The binder covers a mostly helical surface of a bacterial DUF465 domain-containing protein. The site runs from a short loop along a helical stretch rich in alanine and threonine, and across to a second helical segment bearing leucine and arginine.

Target sequence: MATLARSCVLLIPPTAKQEDATMQSAHLTALEAKHATLDRQISVETHRPAPDQSLLSSLKKRKLQVKQEISSL

The binder is an antibody Fv, with this starting sequence: VH: QVQLVQSGAEVKKPGSSVKVSCKASGYTFTDYVIHWVRQAPGQGLEWIGVINPHFGKTAYNQKFKGRATITADKSTSTAYMELSSLRSEDTAVYYCARPDDELLENIHPMGVWGQGTLVTVSS VL: QIQLTQSPSSLSASVGDRVTITCSASSSINYIYWYQQKPGKAPKAWIYKTSNLQSGVPSRFSGSGSGTDYTLTISSLQPEDFATYYCQQDSSDPYTFGGGTKVEIK

The predicted pose of the binder on its target:
């Protein structure tokens, strides 16, 4: 199934979304991996002696973008 | 340097199984999915499936569901693809591949490839 | 599943020729990805997200397209460009590849 247009997507109940877990799993699997990697890198950078605040901001923005992409599936 | 090194060529009889390994190095194994793709001699590329090694989550091409099993061993940074009930049409080079991603941008979903493993199924 | 149809399946061309390869999807996709493969070697990622060249890919290569119709163009073919090129989509399960376009020396 092609990606739904975001402006036309009706809110899907959580249970219906979980019931459709097999509908599109390769792309979702890859995006979930990216989201987890960003989480880990944010944690690593936050715990450095002198965290790079510009990098942290970019990582958090990117993590949000990936989460939004996951939600649109 | 980022590397995916696969196990050696195999010759199998019809009806048997094969398990191909893909050892990752040069990066944090659990940070990236591993794809499996095959190519029959003289033919195009066919996606088999993918694993997220961190969670063990998999997705398969429906064509191979029931015959293909993709696994990962975090302790050895190695992914595996097992194909059962082999037939002659399963003769192919089998590849593992990883995304060529930057943390701040998705680049290519299969940017880093293993060297390939020839599996020959013959009677 | 989304079928990708590459055209032509093979072509013969001379050094210096402009080469255009097409990839048509059976339904709309978000991006196309391209690979170059030489005999006996694994595919190499070549173009990502329709039009972006992988690092090290010469600027004579370009990609374009949207919706269902995508192209890879080589503006002036060089000896090292003789290979098979594959398109690939990741918009829908399963991931699928085009059948390939073999570029041969005339």
């Amino acid at each position: 199934m092609a990606t739904l247009a975001r402006s036309c997507v009706l809110l899907i109940p959580p249970t219906a979304k979980q019931e459709d877990a097999t509908m599109q799993s390769a792309h979702l699997t890859a995006l979930e991996a990216k989201h987890a990697t960003l989480d880990r890198q944010i944690s690593v950078e936050t715990h450095r002696p002198a965290p790079d605040q510009s990098l942290l901001s970019s990582l958090k923005k990117r993590k949000l973008q990936v989460k939004q992409e996951i939600s649109s599936l | 340097q980022v590397q995916l090194v696969q196990s050696g060529a195999e010759v199998k009889k019809p009806g048997s199984s094969v398990k191909v390994s893909c050892k990752a190095s040069g990066y944090t194994f659990t940070d990236y999915v591993i794809h499996w793709v095959r190519q029959a001699p003289g033919q195009g590329l066919e996606w088999i499936g993918v694993i997220n090694p961190h969670f063990g989550k998999t997705a398969y091409n429906q064509k191979f569901k029931g015959r293909a099993t993709i696994t990962a061993d975090k302790s050895t940074s190695t992914a595996y693809m097992e194909l059962s009930s082999l037939r002659s049409e399963d003769t192919a080079v089998y590849y593992c591949a990883r995304p060529d991603d930057e943390l701040l941008e998705n680049i290519h979903p299969m940017g880093v490839w293993g060297q390939g493993t020839l599996v020959t199924v013959s009677s | 599943q989304i079928q990708l149809t590459q055209s032509p399946s093979s072509l013969s061309a001379s050094v210096g020729d402009r080469v255009t390869i097409t990839c048509s999807a059976s339904s709309s996709i978000n991006y196309i990805y391209w690979y170059q493969q030489k005999p006996g070697k694994a595919p190499k990622a070549w173009i990502y997200k329709t039009s972006n060249l992988q690092s090290g890919v010469p600027s004579r290569f370009s990609g374009s397209g949207s919706g269902t119709d995508y192209t890879l163009t080589i503006s002036s073919l060089q000896p090292e460009d003789f290979a098979t090129y594959y398109c690939q989509q990741d918009s829908s399960d399963p991931y699928t590849f085009g059948g390939g376009t073999k570029v041969e020396i005339k």

Residues are numbered sequentially along each chain, not by an antibody convention. All structures and effects on binding are computed, and none is measured. Each design is compared with the baseline, the best design up to that point.

## Light-chain D90K

The light-chain swap D90K is predicted to impair binding and is not kept. The CDR-L3 aspartate only grazes target H27, and the lysine design cannot be placed reliably on the target. So marginal a contact does not explain the loss, although reversing the charge may disturb the loop or its surroundings.

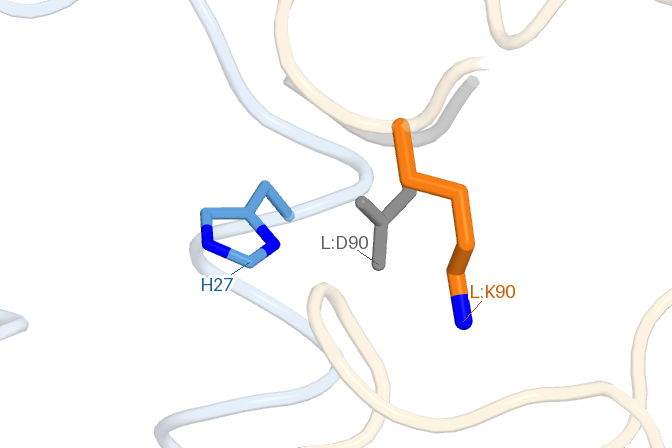
Light-chain D90K overlaid on the baseline pose near target H27, with the old side chain gray, the new one orange and target residues blue. In every panel, a dashed line is a polar contact in that particular model; the text counts only contacts that most of the models share.

## Heavy-chain D31Y

Predicted affinity is lower with heavy-chain D31Y, so the aspartate stays. In CDR-H1, it forms a salt bridge with target R40 and rests against target T37, with which it also makes a backbone hydrogen bond. The tyrosine design has no dependable modelled pose, but a neutral ring cannot replace the charge pair, which is a likely cost.

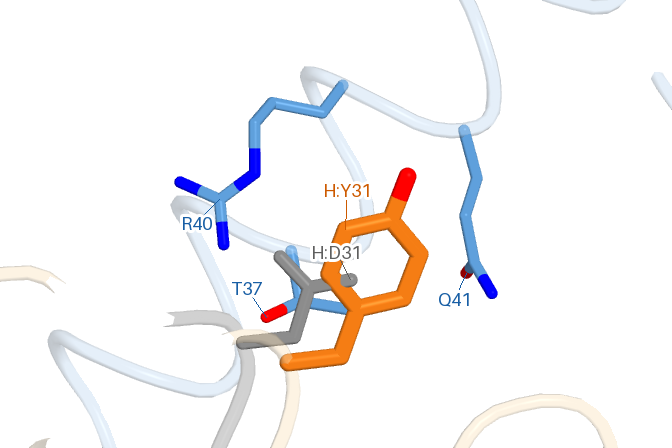
Heavy-chain D31Y with target T37, R40 and Q41.

## Light-chain D93F

Light-chain D93F is predicted to weaken binding and is set aside. This CDR-L3 aspartate lies against target Q24, S25 and A26, where loop turns into helix, and hydrogen-bonds to the backbone of S25 and A26. Phenylalanine cannot accept such bonds, which may explain the result, though its own placement is uncertain.

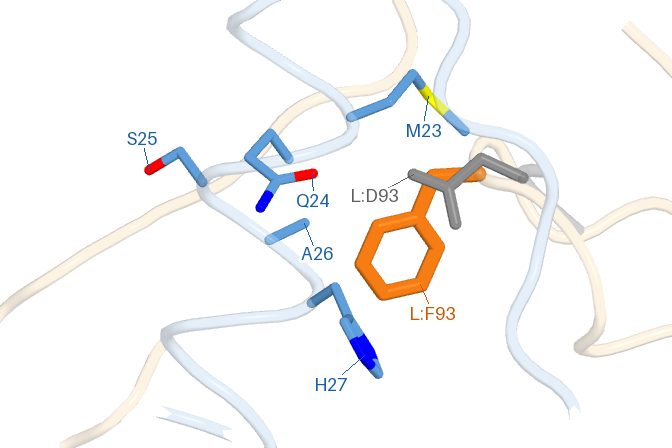
Light-chain D93F beside target residues M23 to H27.

## Light-chain D93I

With light-chain D93I, computed binding goes down, and the starting design remains the baseline. No reliable complex emerges. Isoleucine is smaller than phenylalanine but equally unable to bond to the target backbone, suggesting that the problem is more than the bulk of a ring.

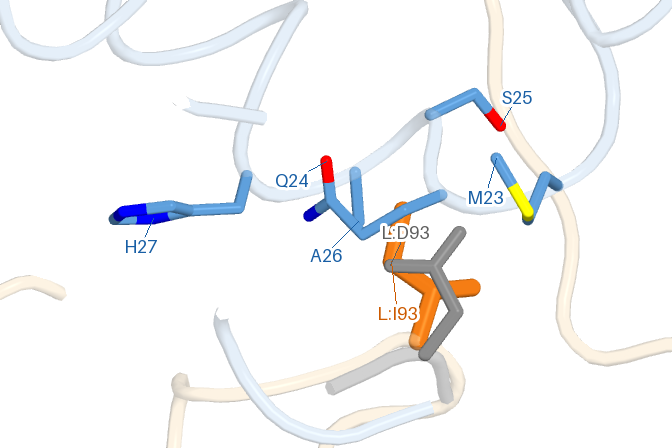
Light-chain D93I overlaid on the baseline pose, beside target M23 to H27.

## Heavy-chain N106D

Heavy-chain N106D is predicted to improve binding and becomes the baseline. The CDR-H3 asparagine hydrogen-bonds to target R62, whereas aspartate forms salt bridges with target K34 and R62 and also lies against K34. Adding a negative charge with little change in shape appears to suit this basic patch. It seems to outweigh the loss of the heavy-chain V33 contact with target A30 and of the backbone hydrogen bond between heavy-chain E102 and target K34.

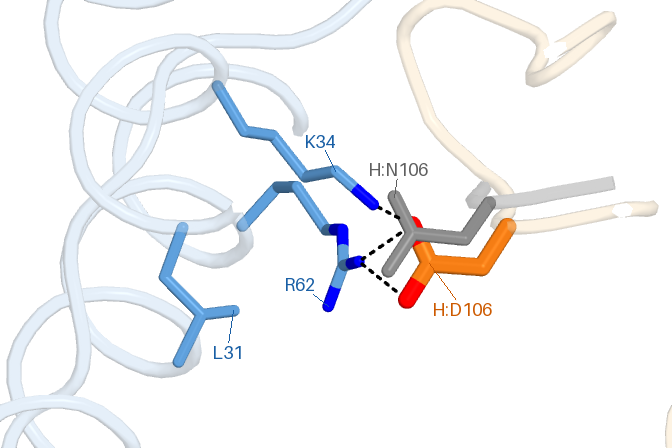
Heavy-chain N106D with target L31, K34 and R62.

## Heavy-chain D106H

Predicted affinity is far lower after heavy-chain D106H, and aspartate is retained. The histidine design yields no trustworthy pose. Being larger and mostly neutral, histidine is presumably a poor substitute for a carboxylate that pairs with target K34 and R62.

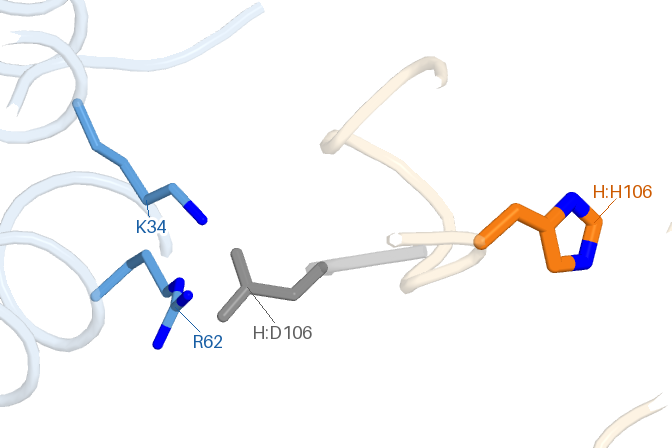
Heavy-chain D106H overlaid on the baseline pose, with target K34 and R62.

## Heavy-chain V50I

Heavy-chain V50I is predicted to strengthen binding greatly and joins N106D in the baseline. Valine at this CDR-H2 position touches target A26 and T29, and isoleucine keeps those contacts while reaching target A30. These short target side chains leave room on the helix face, and the extra carbon probably fills it more closely.

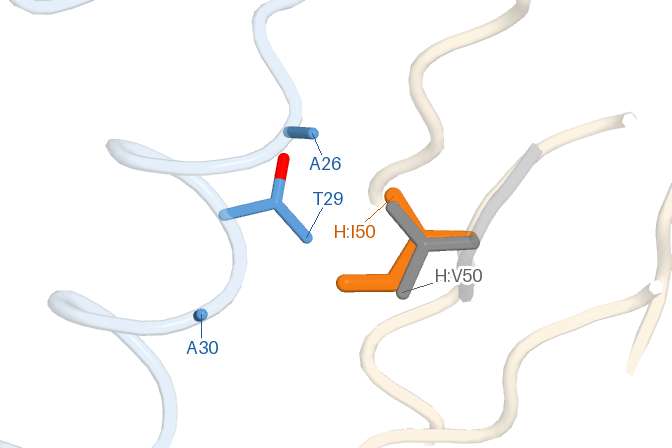
Heavy-chain V50I against target A26, T29 and A30.

## Heavy-chain D106T

The heavy-chain D106T design is far inferior by the score and is dropped. The salt bridges with target K34 and R62 disappear, and threonine instead meets target Q65, V66 and E69, hydrogen-bonding to E69. Heavy-chain L103 loses target Q41, and heavy-chain L104 leaves target S58 and L59. Without the charge, CDR-H3 apparently shifts along the target, and new contacts from heavy-chain I107 and light-chain Y95 to target H27 do not compensate.

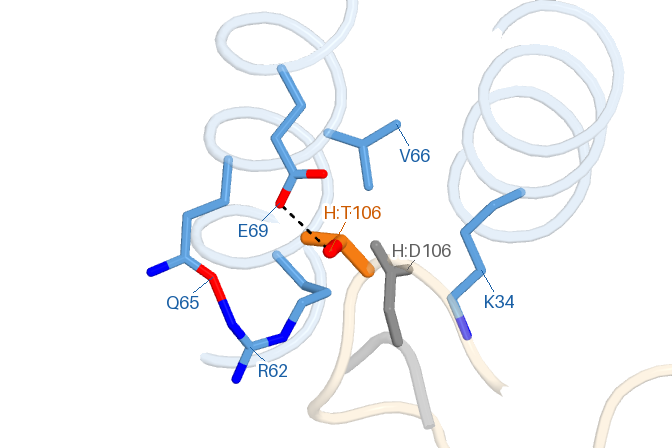
Heavy-chain D106T, with the baseline binder overlaid on the new pose, among target K34, R62, Q65, V66 and E69.

## Light-chain D93N

Computed binding goes down sharply with light-chain D93N, which is not carried forward. In the baseline, aspartate contacts target S25 and A26 and hydrogen-bonds to the A26 backbone, whereas asparagine only brushes these residues. Light-chain Y95 gains contact with target H27, but heavy-chain D106 comes close to the like-charged target E69. Since asparagine is nearly the same size, the charge itself probably matters, as is common for side chains that cap the start of a helix.

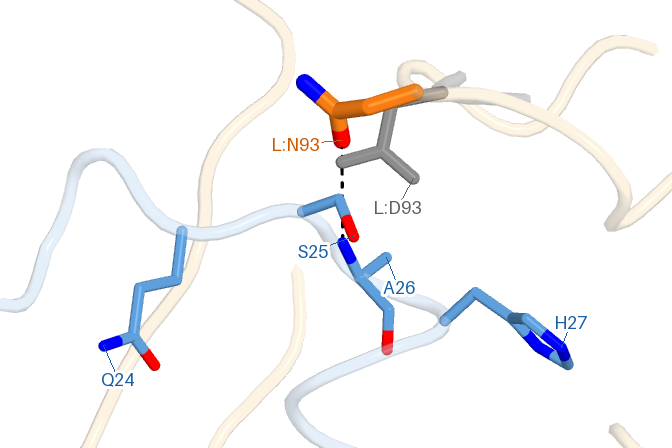
Light-chain D93N with target Q24, S25, A26 and H27.

## Heavy-chain L103F

Heavy-chain L103F leaves predicted affinity about the same, and the baseline keeps leucine. This CDR-H3 residue sits against target Q41 and L59, while phenylalanine retains Q41 and trades L59 for target T37. One packing arrangement seems to serve about as well as the other.

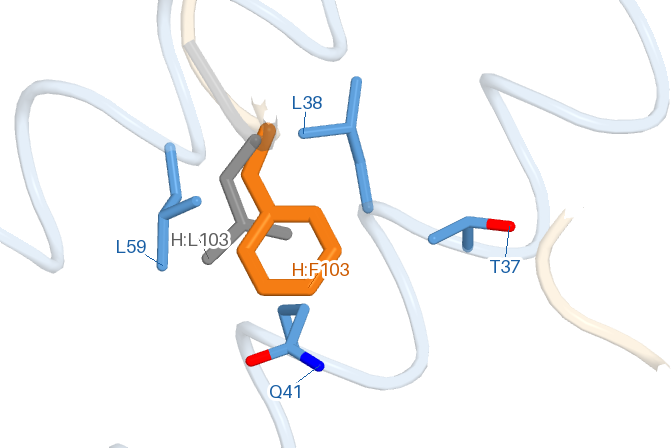
Heavy-chain L103F among target T37, L38, Q41 and L59.

## Heavy-chain A59L

Computed binding is essentially unchanged by heavy-chain A59L, which is not adopted. Both side chains contact target Q24 and S25 from CDR-H2. Nearby, heavy-chain K57 gains packing and a hydrogen bond with target T29, and heavy-chain V33 takes over from heavy-chain I50 against target A30. The added bulk appears to redistribute contacts without net benefit.

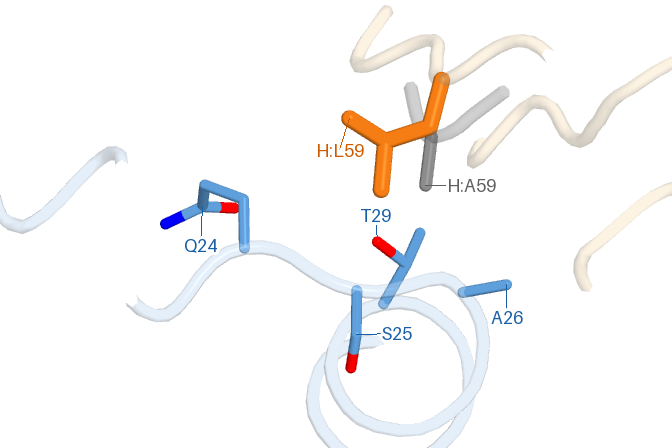
Heavy-chain A59L with target Q24, S25, A26 and T29.

## Heavy-chain D106S

Heavy-chain D106S is predicted to impair binding severely, so the baseline stands. Serine gives up the salt bridges with target K34 and R62 for a hydrogen bond to target E69, while light-chain Y95 picks up target H27. The resemblance to the threonine design suggests that the missing charge, more than side-chain branching, accounts for the loss.

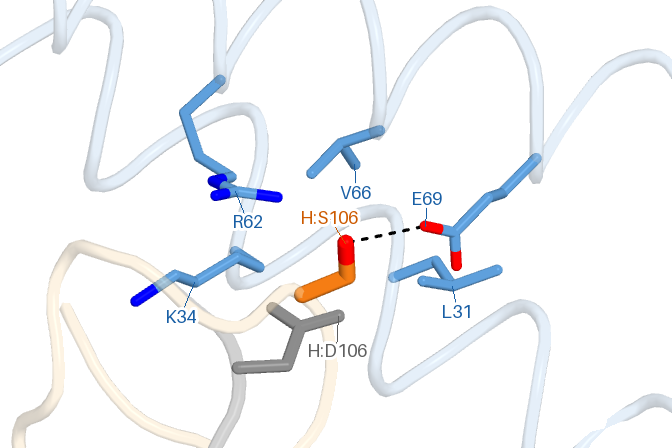
Heavy-chain D106S, with the baseline binder overlaid on the new pose, near target K34, R62, V66 and E69.

## Light-chain D93F on the updated baseline

In the heavy-chain V50I/N106D background, light-chain D93F is predicted to weaken binding greatly and is again rejected. The swap removes the carboxylate that bonds to the target A26 backbone, and the resulting complex cannot be modelled with confidence. The heavy-chain gains do not appear to make this light-chain contact dispensable.

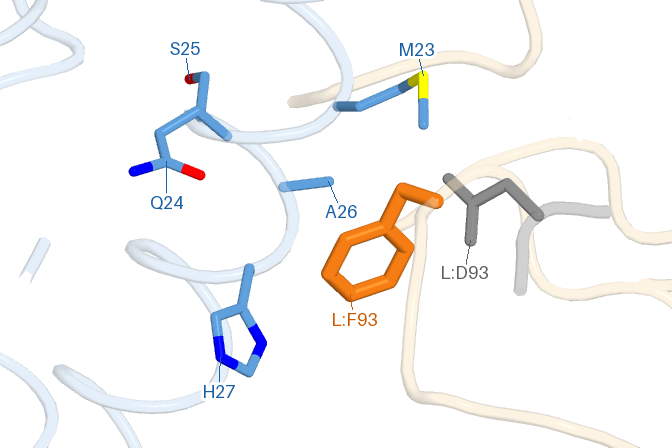
Light-chain D93F with target M23, Q24, S25, A26 and H27.

## Heavy-chain I50H

Predicted affinity is much lower with heavy-chain I50H, and isoleucine stays. Histidine still touches target A26 and T29 but, like valine, misses target A30. A flat, polar ring is probably a poor match for a patch made largely of methyl groups.

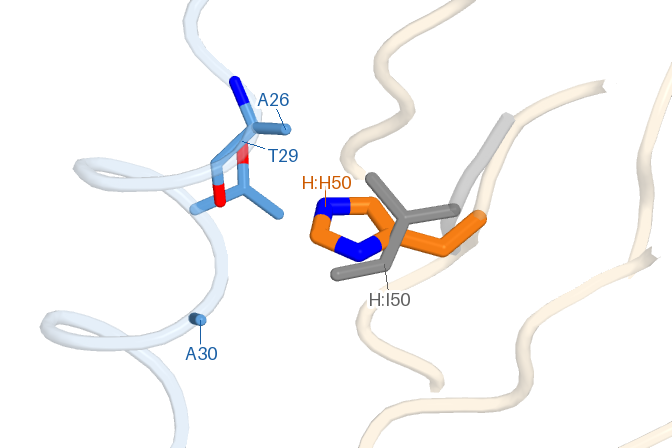
Heavy-chain I50H against target A26, T29 and A30.

## Heavy-chain A59T

The heavy-chain A59T design is level with the baseline by the score, so alanine remains. Threonine lies against target S25 and A26 instead of Q24 and S25, and adds hydrogen bonds to target T29 and the S25 backbone. These bonds may only repay the cost of taking the polar groups out of water.

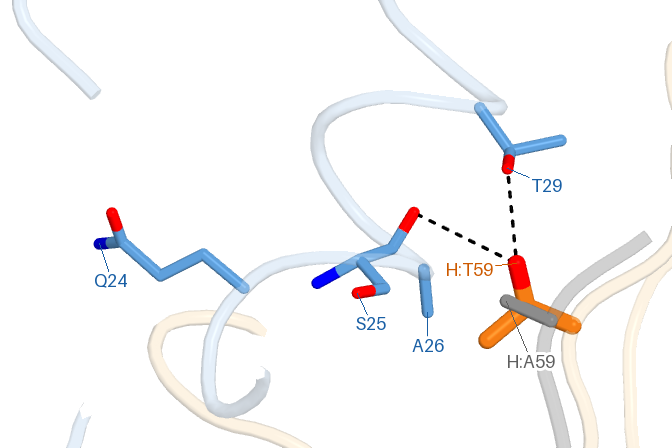
Heavy-chain A59T with target Q24, S25, A26 and T29.

## Heavy-chain I51L

Computed binding goes up with heavy-chain I51L, and the swap is kept. Either side chain at this CDR-H2 position makes only glancing contact with target T29, so direct packing does not explain the gain. Heavy-chain H54 newly rests on target A36, which suggests an indirect effect through the shape of the loop.

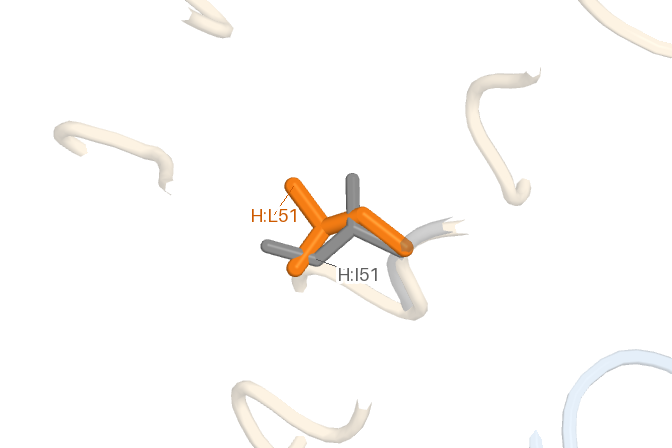
Heavy-chain I51L, with the baseline binder overlaid on the new pose and no target residue near enough to be drawn.

## The best design and the target's preferences

The best design overall carries heavy-chain V50I/I51L/N106D. Its predicted affinity is far higher than that of the starting design, and its interface is modelled with confidence.

Final sequence: VH: QVQLVQSGAEVKKPGSSVKVSCKASGYTFTDYVIHWVRQAPGQGLEWIGILNPHFGKTAYNQKFKGRATITADKSTSTAYMELSSLRSEDTAVYYCARPDDELLEDIHPMGVWGQGTLVTVSS VL: QIQLTQSPSSLSASVGDRVTITCSASSSINYIYWYQQKPGKAPKAWIYKTSNLQSGVPSRFSGSGSGTDYTLTISSLQPEDFATYYCQQDSSDPYTFGGGTKVEIK

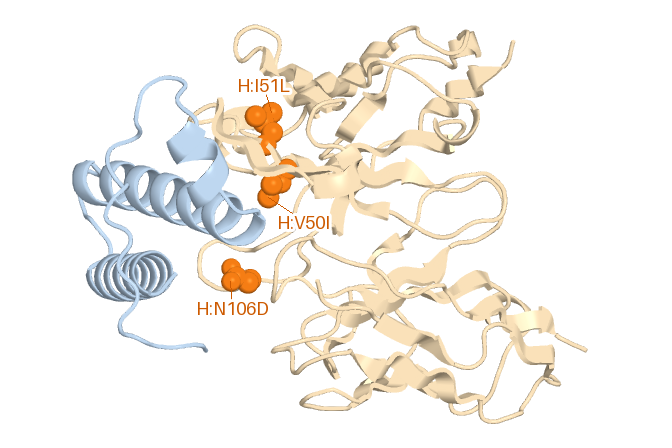
The whole final complex, with the target pale blue, the binder pale orange and the heavy-chain V50I/I51L/N106D side chains as orange spheres.

The predictions favor aspartates placed around a closely fitted nonpolar center. Heavy-chain D106 pairs with target K34 and R62, joined at K34 by heavy-chain D101 in the final model. Heavy-chain D31 pairs with target R40, and light-chain D93 bonds to the backbone at target A26. In the center, isoleucine is the preferred residue tried at heavy-chain position 50, covering target A26, T29 and A30, and leucine is favored at heavy-chain position 51, probably indirectly.

Heavy-chain L103 and L104 supply packing around target L59, and phenylalanine is tolerated in place of L103. Heavy-chain position 59 accepts alanine, leucine or threonine about equally. The predictions argue against removing the charge at heavy-chain positions 31 and 106 or light-chain position 93, where for the latter two even asparagine falls short. They also disfavor histidine at heavy-chain position 50 and lysine at light-chain position 90.